# Nanobody variants against a SiaC family protein

The target is the SiaC family regulatory phosphoprotein domain-containing protein from Reichenbachiella.

Target sequence: MEKFLSTPSHTTPYIYFNPEDELLEMKGNSTLVNAREVFGELYQALGNFKKSIYPKLQVNIQLDYFNTSTYKCLLETMIYLKEMKSAGKSIVVNWYYSMEDEDALEQGEDIAQLSGMHLNLVGV

Starting nanobody, numbered sequentially: QVQLQESGGGLVQAGGSLRLSCTTSGFTVSRFRSSWFRQAPGEEREFVGAIRPRGDRTYYADSVKGRFTISRDNAKNTFYLQMNSLKTEDTAVYYCAATKFPAGKRSEPDAYDYWGQGTQVTVSS

In silico complex, binder last:
């Protein structure tokens, strides 16, 4: 089953997706002008996962800063995950935010509302 | 096509009140983060406050908390800044700003795609 890894840089987040580990993880900063350059490969892997018999995915997201391009990609990702959950997969999403970061908390709340996907908002 | 226009600025005595309006066109105000910034002569643009797209939460700079209130009228596509207990330090050009995708940090001007032209507020002692 297709895996995906984005190695972190100044402008790109760490992204790890492996269906065999039942894990999608994102960390760091995402400031690429066109975030689809990174998220496009993730979408392909998630598309294959959606069609597969793999029943579960844990999603952990801890982005310290992200731009509008990334915001749009995250929203699309959460819509995909909502569709998979509605179709019977066990999808759990944890949105980690620094306790002092009200923007990150608000961003998680807004993305959950707009996508319909339940996010566990975890202050750290 | 998106346009923001401030109104309601003027001269007011310290301790007084003033309400600014930001009339928007080309978008539905309830789908945008809406914010007020201000700029005194020789200073950088300073965050005053914001209301999130849902409208159920507002945020304020420490310097204005308890004195300023942001509100919104979705039917009129307008949001407001009610300024009470005004101080001479509140003298500035006030700008309204908005963004559809509230990425980044709400206190940073770079987080906003659309800006009004500004309206002068002068608080005399």
């Amino acid at each position: 089953m297709e895996k995906f890894l984005s190695t972190p840089s100044h402008t790109t987040p760490y992204i790890y997706f492996n269906p065999e580990d039942e894990l999608l993880e994102m960390k760091g900063n995402s400031t690429l002008v066109n975030a689809r350059e990174v998220f496009g490969e993730l979408y392909q892997a998630l598309g294959n996962f959606k069609k597969s018999i793999y029943p579960k995915l844990q999603v952990n997201i801890q982005l310290d800063y992200f731009n509008t391009s990334t915001y749009k990609c995250l929203l699309e990702t959460m819509i995909y995950l909502k569709e998979m959950k509605s179709a019977g997969k066990s999808i759990v999403v944890n949105w980690y935010y620094s306790m002092e970061d009200e923007d990150a908390l608000e961003q998680g709340e807004d993305i959950a509302q707009l996508s319909g996907m339940h996010l566990n908002l975890v202050g750290v | 096509q998106v346009q923001l226009q401030e109104s309601g600025g003027g001269l007011v005595q310290a301790g007084g009140s003033l309400r600014l309006s930001c009339t928007t066109s080309g978008f539905t105000v309830s789908r945008f983060r809406s914010s007020w910034f201000r700029q005194a002569p020789g200073e950088e643009r300073e965050f005053v406050g914001a209301i999130r797209p849902r409208g159920d939460r507002t945020y304020y700079a420490d310097s204005v908390k308890g004195r300023f209130t942001i509100s919104r009228d979705n039917a009129k596509n307008t949001f407001y800044l009610q300024m009470n207990s005004l101080k001479t330090e509140d003298t500035a050009v006030y700008y309204c700003a908005a963004t559809k995708f509230p990425a980044g940090k709400r206190s940073e001007p770079d987080a906003y795609d659309y800006w009004g032209q500004g309206t002068q507020v002068t608080v005399s002692s």

All structures and effects on binding described here are computed predictions, not measurements.

## CDR3 and the surface around target F66 and D103

The first mutant combines P102N and R106L. Binder P102 rests against target Y71 and forms a backbone hydrogen bond to Q107, while binder R106 forms salt bridges with target E102, D103 and E106. Predicted binding is essentially unchanged, so the starting design remains the parent sequence. The asparagine keeps the backbone bond and lies against target Q107 and D110. The leucine contacts target D103, which gains a salt bridge from binder R52, possibly offsetting the lost charge.

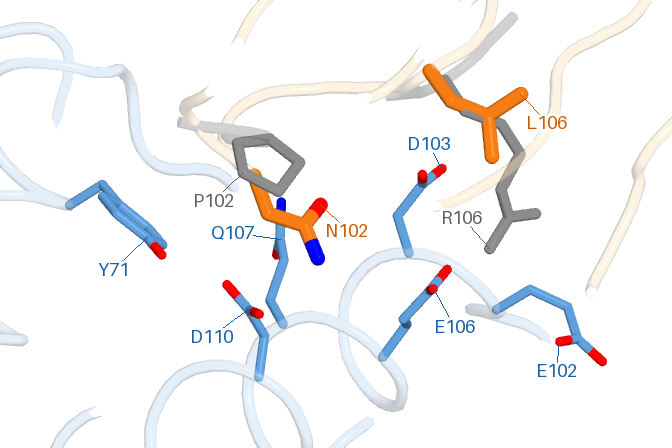
P102N and R106L near target Y71, D103 and Q107, with old side chains gray, new ones orange and target residues blue. Here and below, any dashes link polar atoms that lie close in one sampled model; some don't hold up in repeat predictions, and the text doesn't count them.

R31V, F101E and G104F are tested together. Binder R31 grazes target L114, F101 sits against target T68, Y71 and K72, and the G104 backbone hydrogen-bonds to target F66 and Q107. Predicted binding is far weaker, and no reliable pose emerges. A carboxylate replacing the ring, or crowding at the glycine, could be responsible.

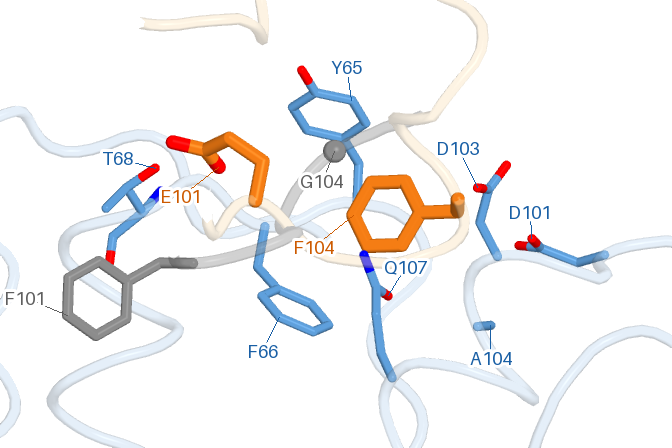
G104F and F101E overlaid on the parent pose, near target F66, T68 and Q107.

R106Y alone replaces the arginine that bridges target E102, D103 and E106. The mutant is predicted to bind much more weakly and cannot be placed with confidence. Since leucine was tolerated alongside P102N, a poorly fitting ring may matter in addition to the lost charge.

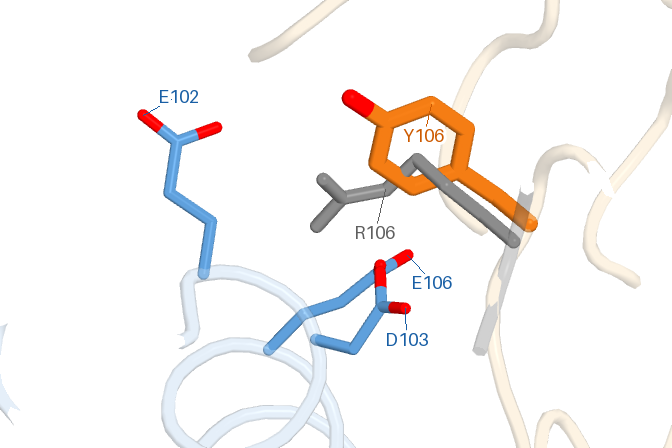
R106Y beside target E102, D103 and E106.

R106A trims the same salt-bridging arginine to a methyl group. Predicted binding again falls steeply, leaving the pose uncertain. Alanine probably supplies neither the charge pairing of arginine nor the packing of leucine.

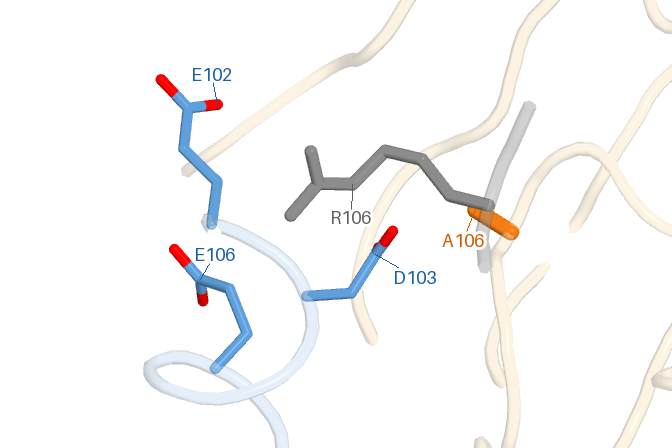
R106A beside target E102, D103 and E106.

## CDR2 and the helix bearing target D110

P53Y and K100I alter a binder proline that only brushes target D110 and a lysine with no persistent target contact. Predicted binding is stronger, and this mutant becomes the parent sequence. The tyrosine lies against target D110 and Q113, while the isoleucine makes no lasting contact. Added packing may explain the gain, although an indirect effect of K100I on CDR3 is also possible.

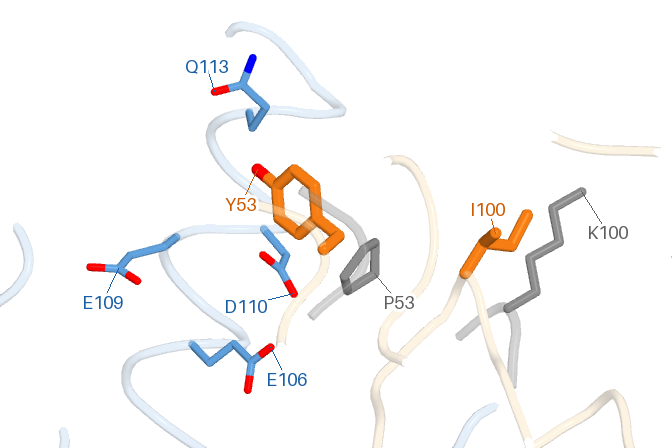
P53Y and K100I with target D110 and Q113.

## CDR3 and the loop around target Y65

A103V enlarges a binder alanine nestled among target F66, N67, T68 and Y71. Modelled binding is much weaker, with no dependable pose. The site appears too tight for a branched side chain.

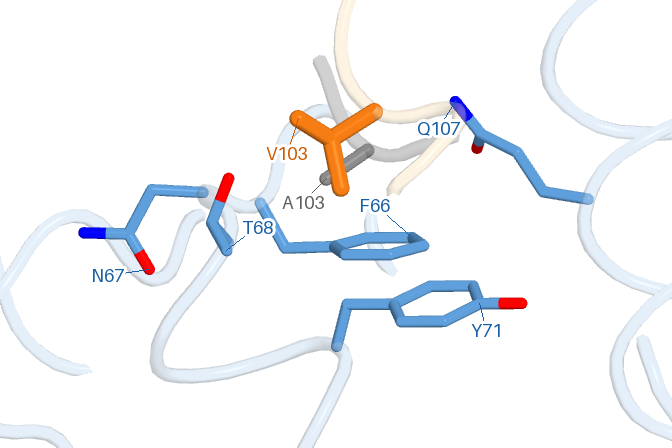
A103V among target F66, N67, T68 and Y71.

K105E reverses the charge of a lysine that pairs with target D101, contacts Y65 and D103, and hydrogen-bonds to the D64 backbone. A large loss of predicted binding follows. The pose is unresolved, but repulsion from these aspartates is a likely cause.

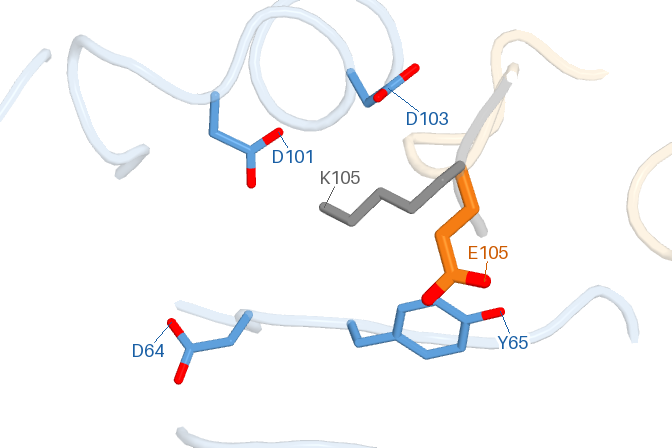
K105E overlaid on the parent pose, near target D64, Y65, D101 and D103.

K105N changes the same lysine, together with E108W at a binder glutamate that touches and hydrogen-bonds to target Y65. Predicted binding is far weaker, and the complex is not reliably modelled. Asparagine lacks the reach and charge of lysine, though the bulky tryptophan may also contribute.

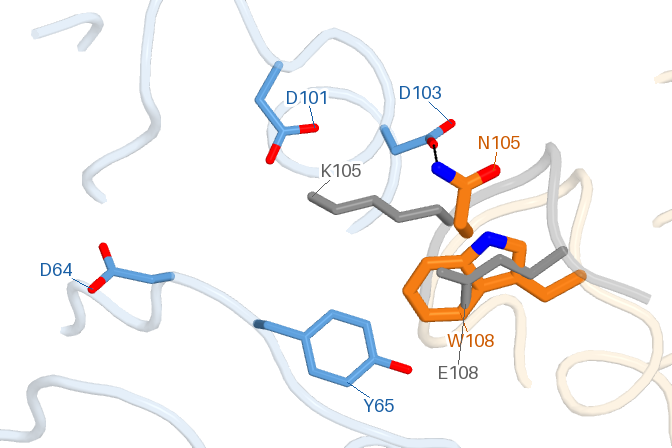
K105N and E108W near target D64, Y65, D101 and D103.

## The acidic helix and the patch around target Y71

Y59R replaces a CDR2 tyrosine that leans on target E102. Predicted binding strengthens, and the substitution is carried into the parent sequence. The arginine retains that contact and adds salt bridges to target E102 and E106. Target E106 also gains binder R57 as a partner while losing R33. Better charge complementarity with this acidic helix is the probable reason.

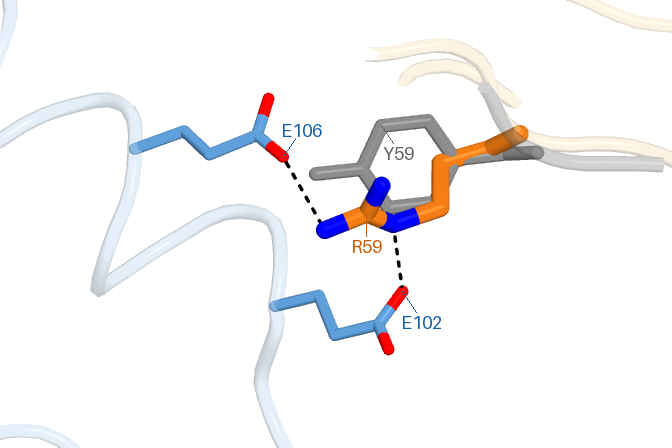
Y59R beside target E102 and E106.

The next mutant carries R33Q, R54K and F101L. Binder R33 scarcely reaches target D103, R54 bonds with target D110 and Q113, and F101 covers target T68, Y71 and K72. Computed binding weakens sharply, and no trustworthy pose is obtained. Loss of the aromatic ring or of the arginine contacts could account for this, but the effects cannot be separated.

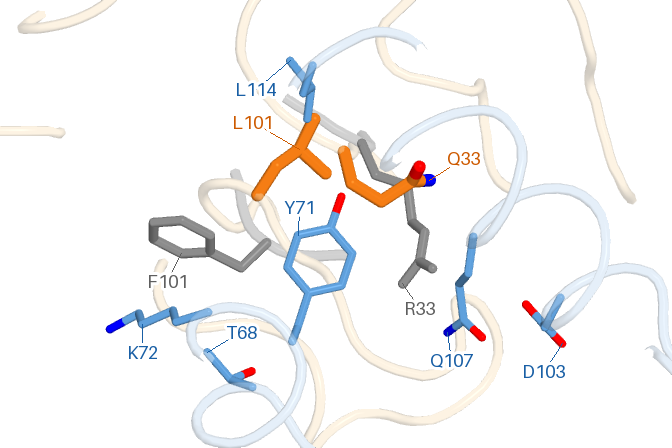
F101L and R33Q overlaid on the parent pose, near target T68, Y71, K72 and D103.

R57Y and R106N remove two arginines, the first paired with target E106 and E109 and the second with target D103 and E106. Predicted binding is weaker. The tyrosine finds no stable contact, whereas the asparagine still touches and hydrogen-bonds to target D103. Binder R33 and R59 form new salt bridges, but others are lost, and the rearrangement apparently cannot make up for two missing charges.

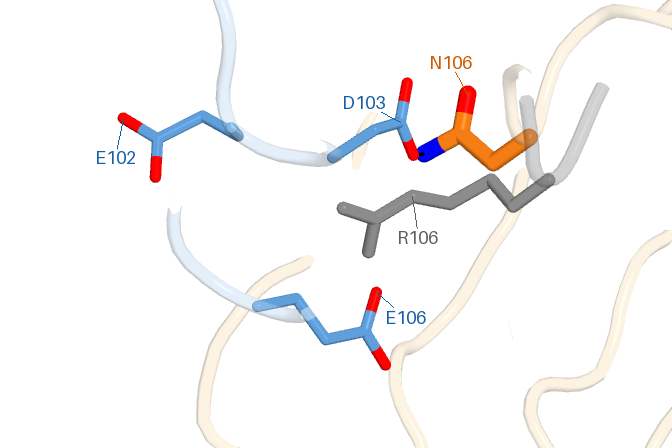
R106N beside target E102, D103 and E106.

T99V, at a binder position without steady target contact, accompanies F101Y at the ring facing target T68, Y71 and K72. Predicted binding stays about the same, and the parent sequence is retained. The valine also lacks a steady contact, and the tyrosine still meets target Y71 and K72, suggesting that this patch accepts either ring.

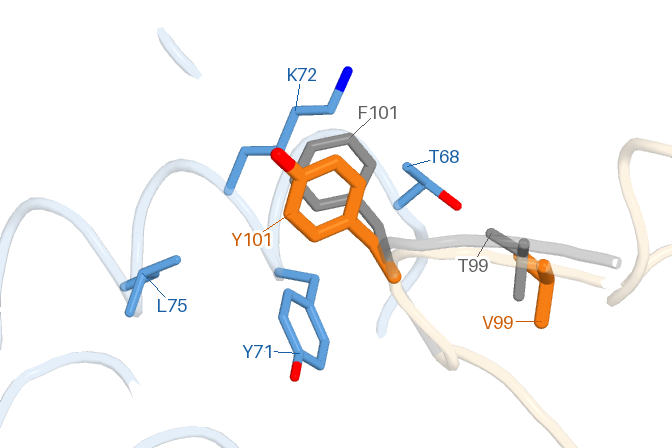
F101Y and T99V with target T68, Y71, K72 and L75.

F101Y is next combined with F32L and Y53P. Binder F101 occupies the same patch, F32 has no consistent target contact, and Y53 touches target D110 and hydrogen-bonds to Q113. The mutant shows stronger predicted binding and becomes the parent sequence. Binder Y101 covers target T68, Y71 and K72, the restored proline only skims target D110, and the leucine has no steady partner. Binder R54 gains contact with target L114 but loses its hydrogen bond to Q113. These contacts do not readily explain the gain.

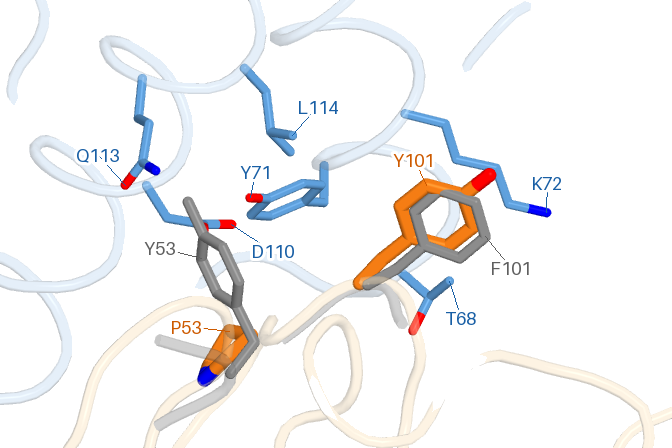
F101Y and Y53P with target T68, Y71, K72, D110 and Q113.

## CDR2 and CDR3 across the target helix and loops

R59Y, K105T and D113N are introduced together. Binder R59 pairs with target E102, K105 bonds to target D101 and the D64 backbone, and binder D113 lightly touches target T68. Predicted binding is much weaker. The threonine loses both lysine bonds and only brushes target Y65 and D103, the tyrosine hydrogen-bonds to target E106, and the asparagine remains peripheral. Earlier single substitutions at binder positions 59 and 105 suggest that both lost charges contribute.

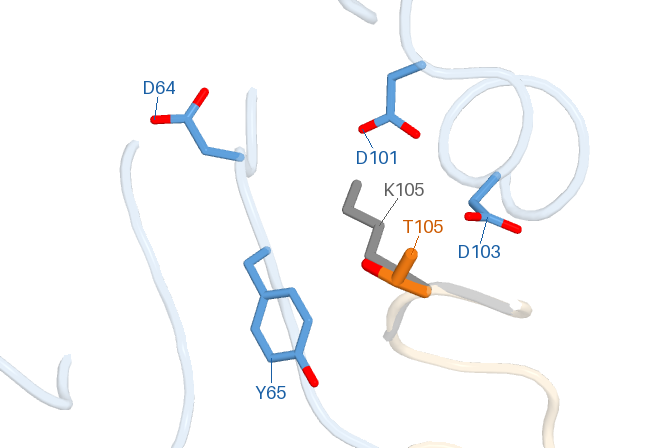
K105T near target D64, Y65, D101 and D103.

R52S and R57Y replace CDR2 arginines that form salt bridges with target E109 and E106, respectively. The pair weakens predicted binding. Both new residues contact target E106, and the tyrosine also hydrogen-bonds to target E109. Neutral contacts seem to serve this acidic surface less well, even with new salt bridges from binder R33 and R54.

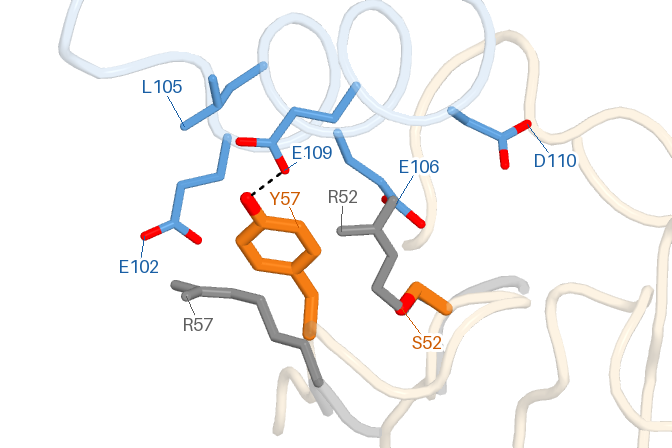
R57Y and R52S near target E106 and E109.

G104H adds a side chain to the glycine whose backbone bonds to target F66 and Q107. Binding is predicted to be far weaker, with no well-defined pose. The close backbone approach may leave no room for histidine, or may require a conformation that favors glycine.

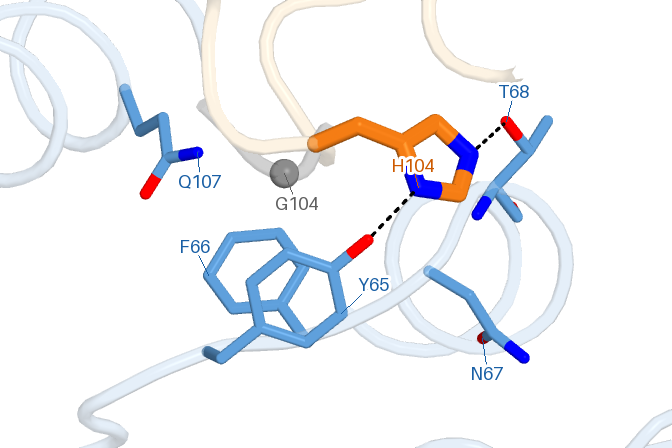
G104H near target Y65, F66, N67 and Q107.

Another mutant joins R54V, Y101T and R106K. Binder R54 pairs with target D110 and contacts Q113 and L114, binder Y101 lies on target T68, Y71 and K72, and binder R106 bridges target D103 and E106. Predicted binding drops greatly. The lysine keeps those bridges and the threonine touches the same three residues, while the valine contacts target D110 and Q113 without a salt bridge. That lost charge and the smaller surface of threonine may matter, but no substitution is isolated.

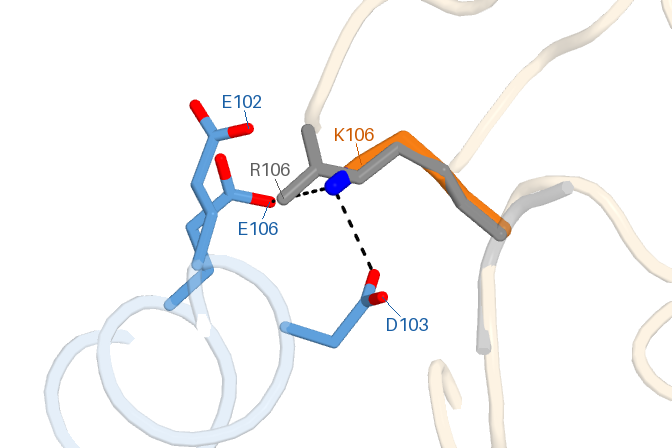
R106K beside target E102, D103 and E106.

P53I, R59H and E108V alter the arginine paired with target E102 and two marginal contacts, binder P53 with target D110 and binder E108 with target Y65. Weaker predicted binding results. The histidine hydrogen-bonds to target E102 and E106, the isoleucine stays marginal, and the valine has no lasting contact. A mostly neutral histidine probably replaces the salt bridge imperfectly, although the other substitutions may play a part.

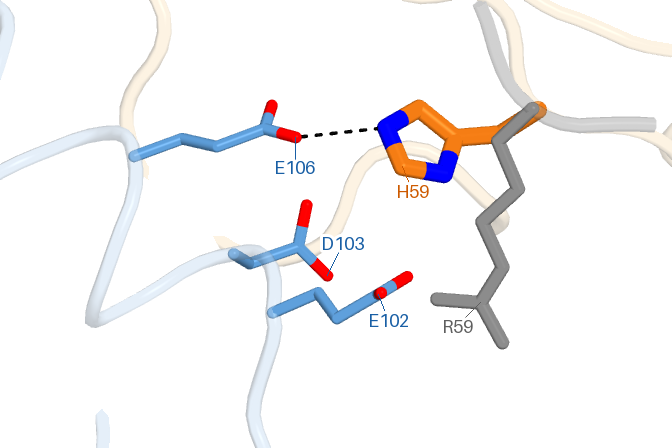
R59H beside target E102, D103 and E106.

## The whole interface

The best design carries F32L, Y59R, K100I and F101Y. Its interface is confidently modelled, and its predicted binding is far stronger than that of the starting nanobody.

Final sequence: QVQLQESGGGLVQAGGSLRLSCTTSGFTVSRLRSSWFRQAPGEEREFVGAIRPRGDRTRYADSVKGRFTISRDNAKNTFYLQMNSLKTEDTAVYYCAATIYPAGKRSEPDAYDYWGQGTQVTVSS

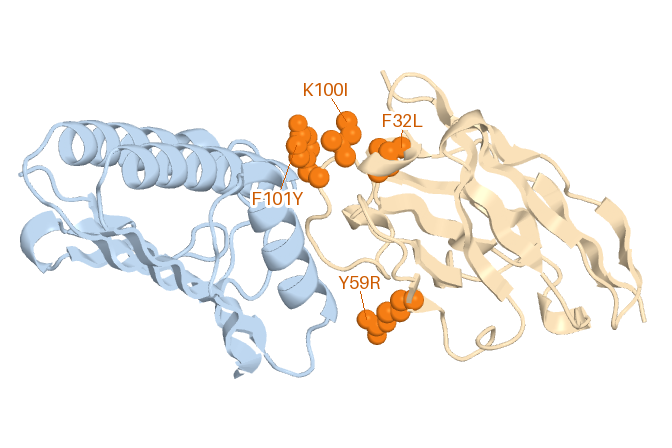
The final complex, with the target pale blue, the binder pale orange and side chains that differ from the start as orange spheres.

The predictions favor a binder that meets the target's acidic helix with long, positively charged side chains. Binder R52, R54, R57 and R59 pair with target E109, D110, E106 and E102, respectively, with the most direct evidence of benefit at position 59. In CDR3, they favor lysine at 105, reaching target D101, and arginine at 106, facing target D103 and E106, although leucine at 106 is tolerated alongside P102N.

The rest of the CDR3 contact appears to depend on shape: phenylalanine or tyrosine at binder position 101 against target Y71 and K72, a small alanine at binder 103, and glycine at 104 for backbone bonding to target F66 and Q107. The predictions argue against added bulk at binder positions 103 and 104, negative charge at 105, alanine or tyrosine at 106, and removal of positive charge from CDR2.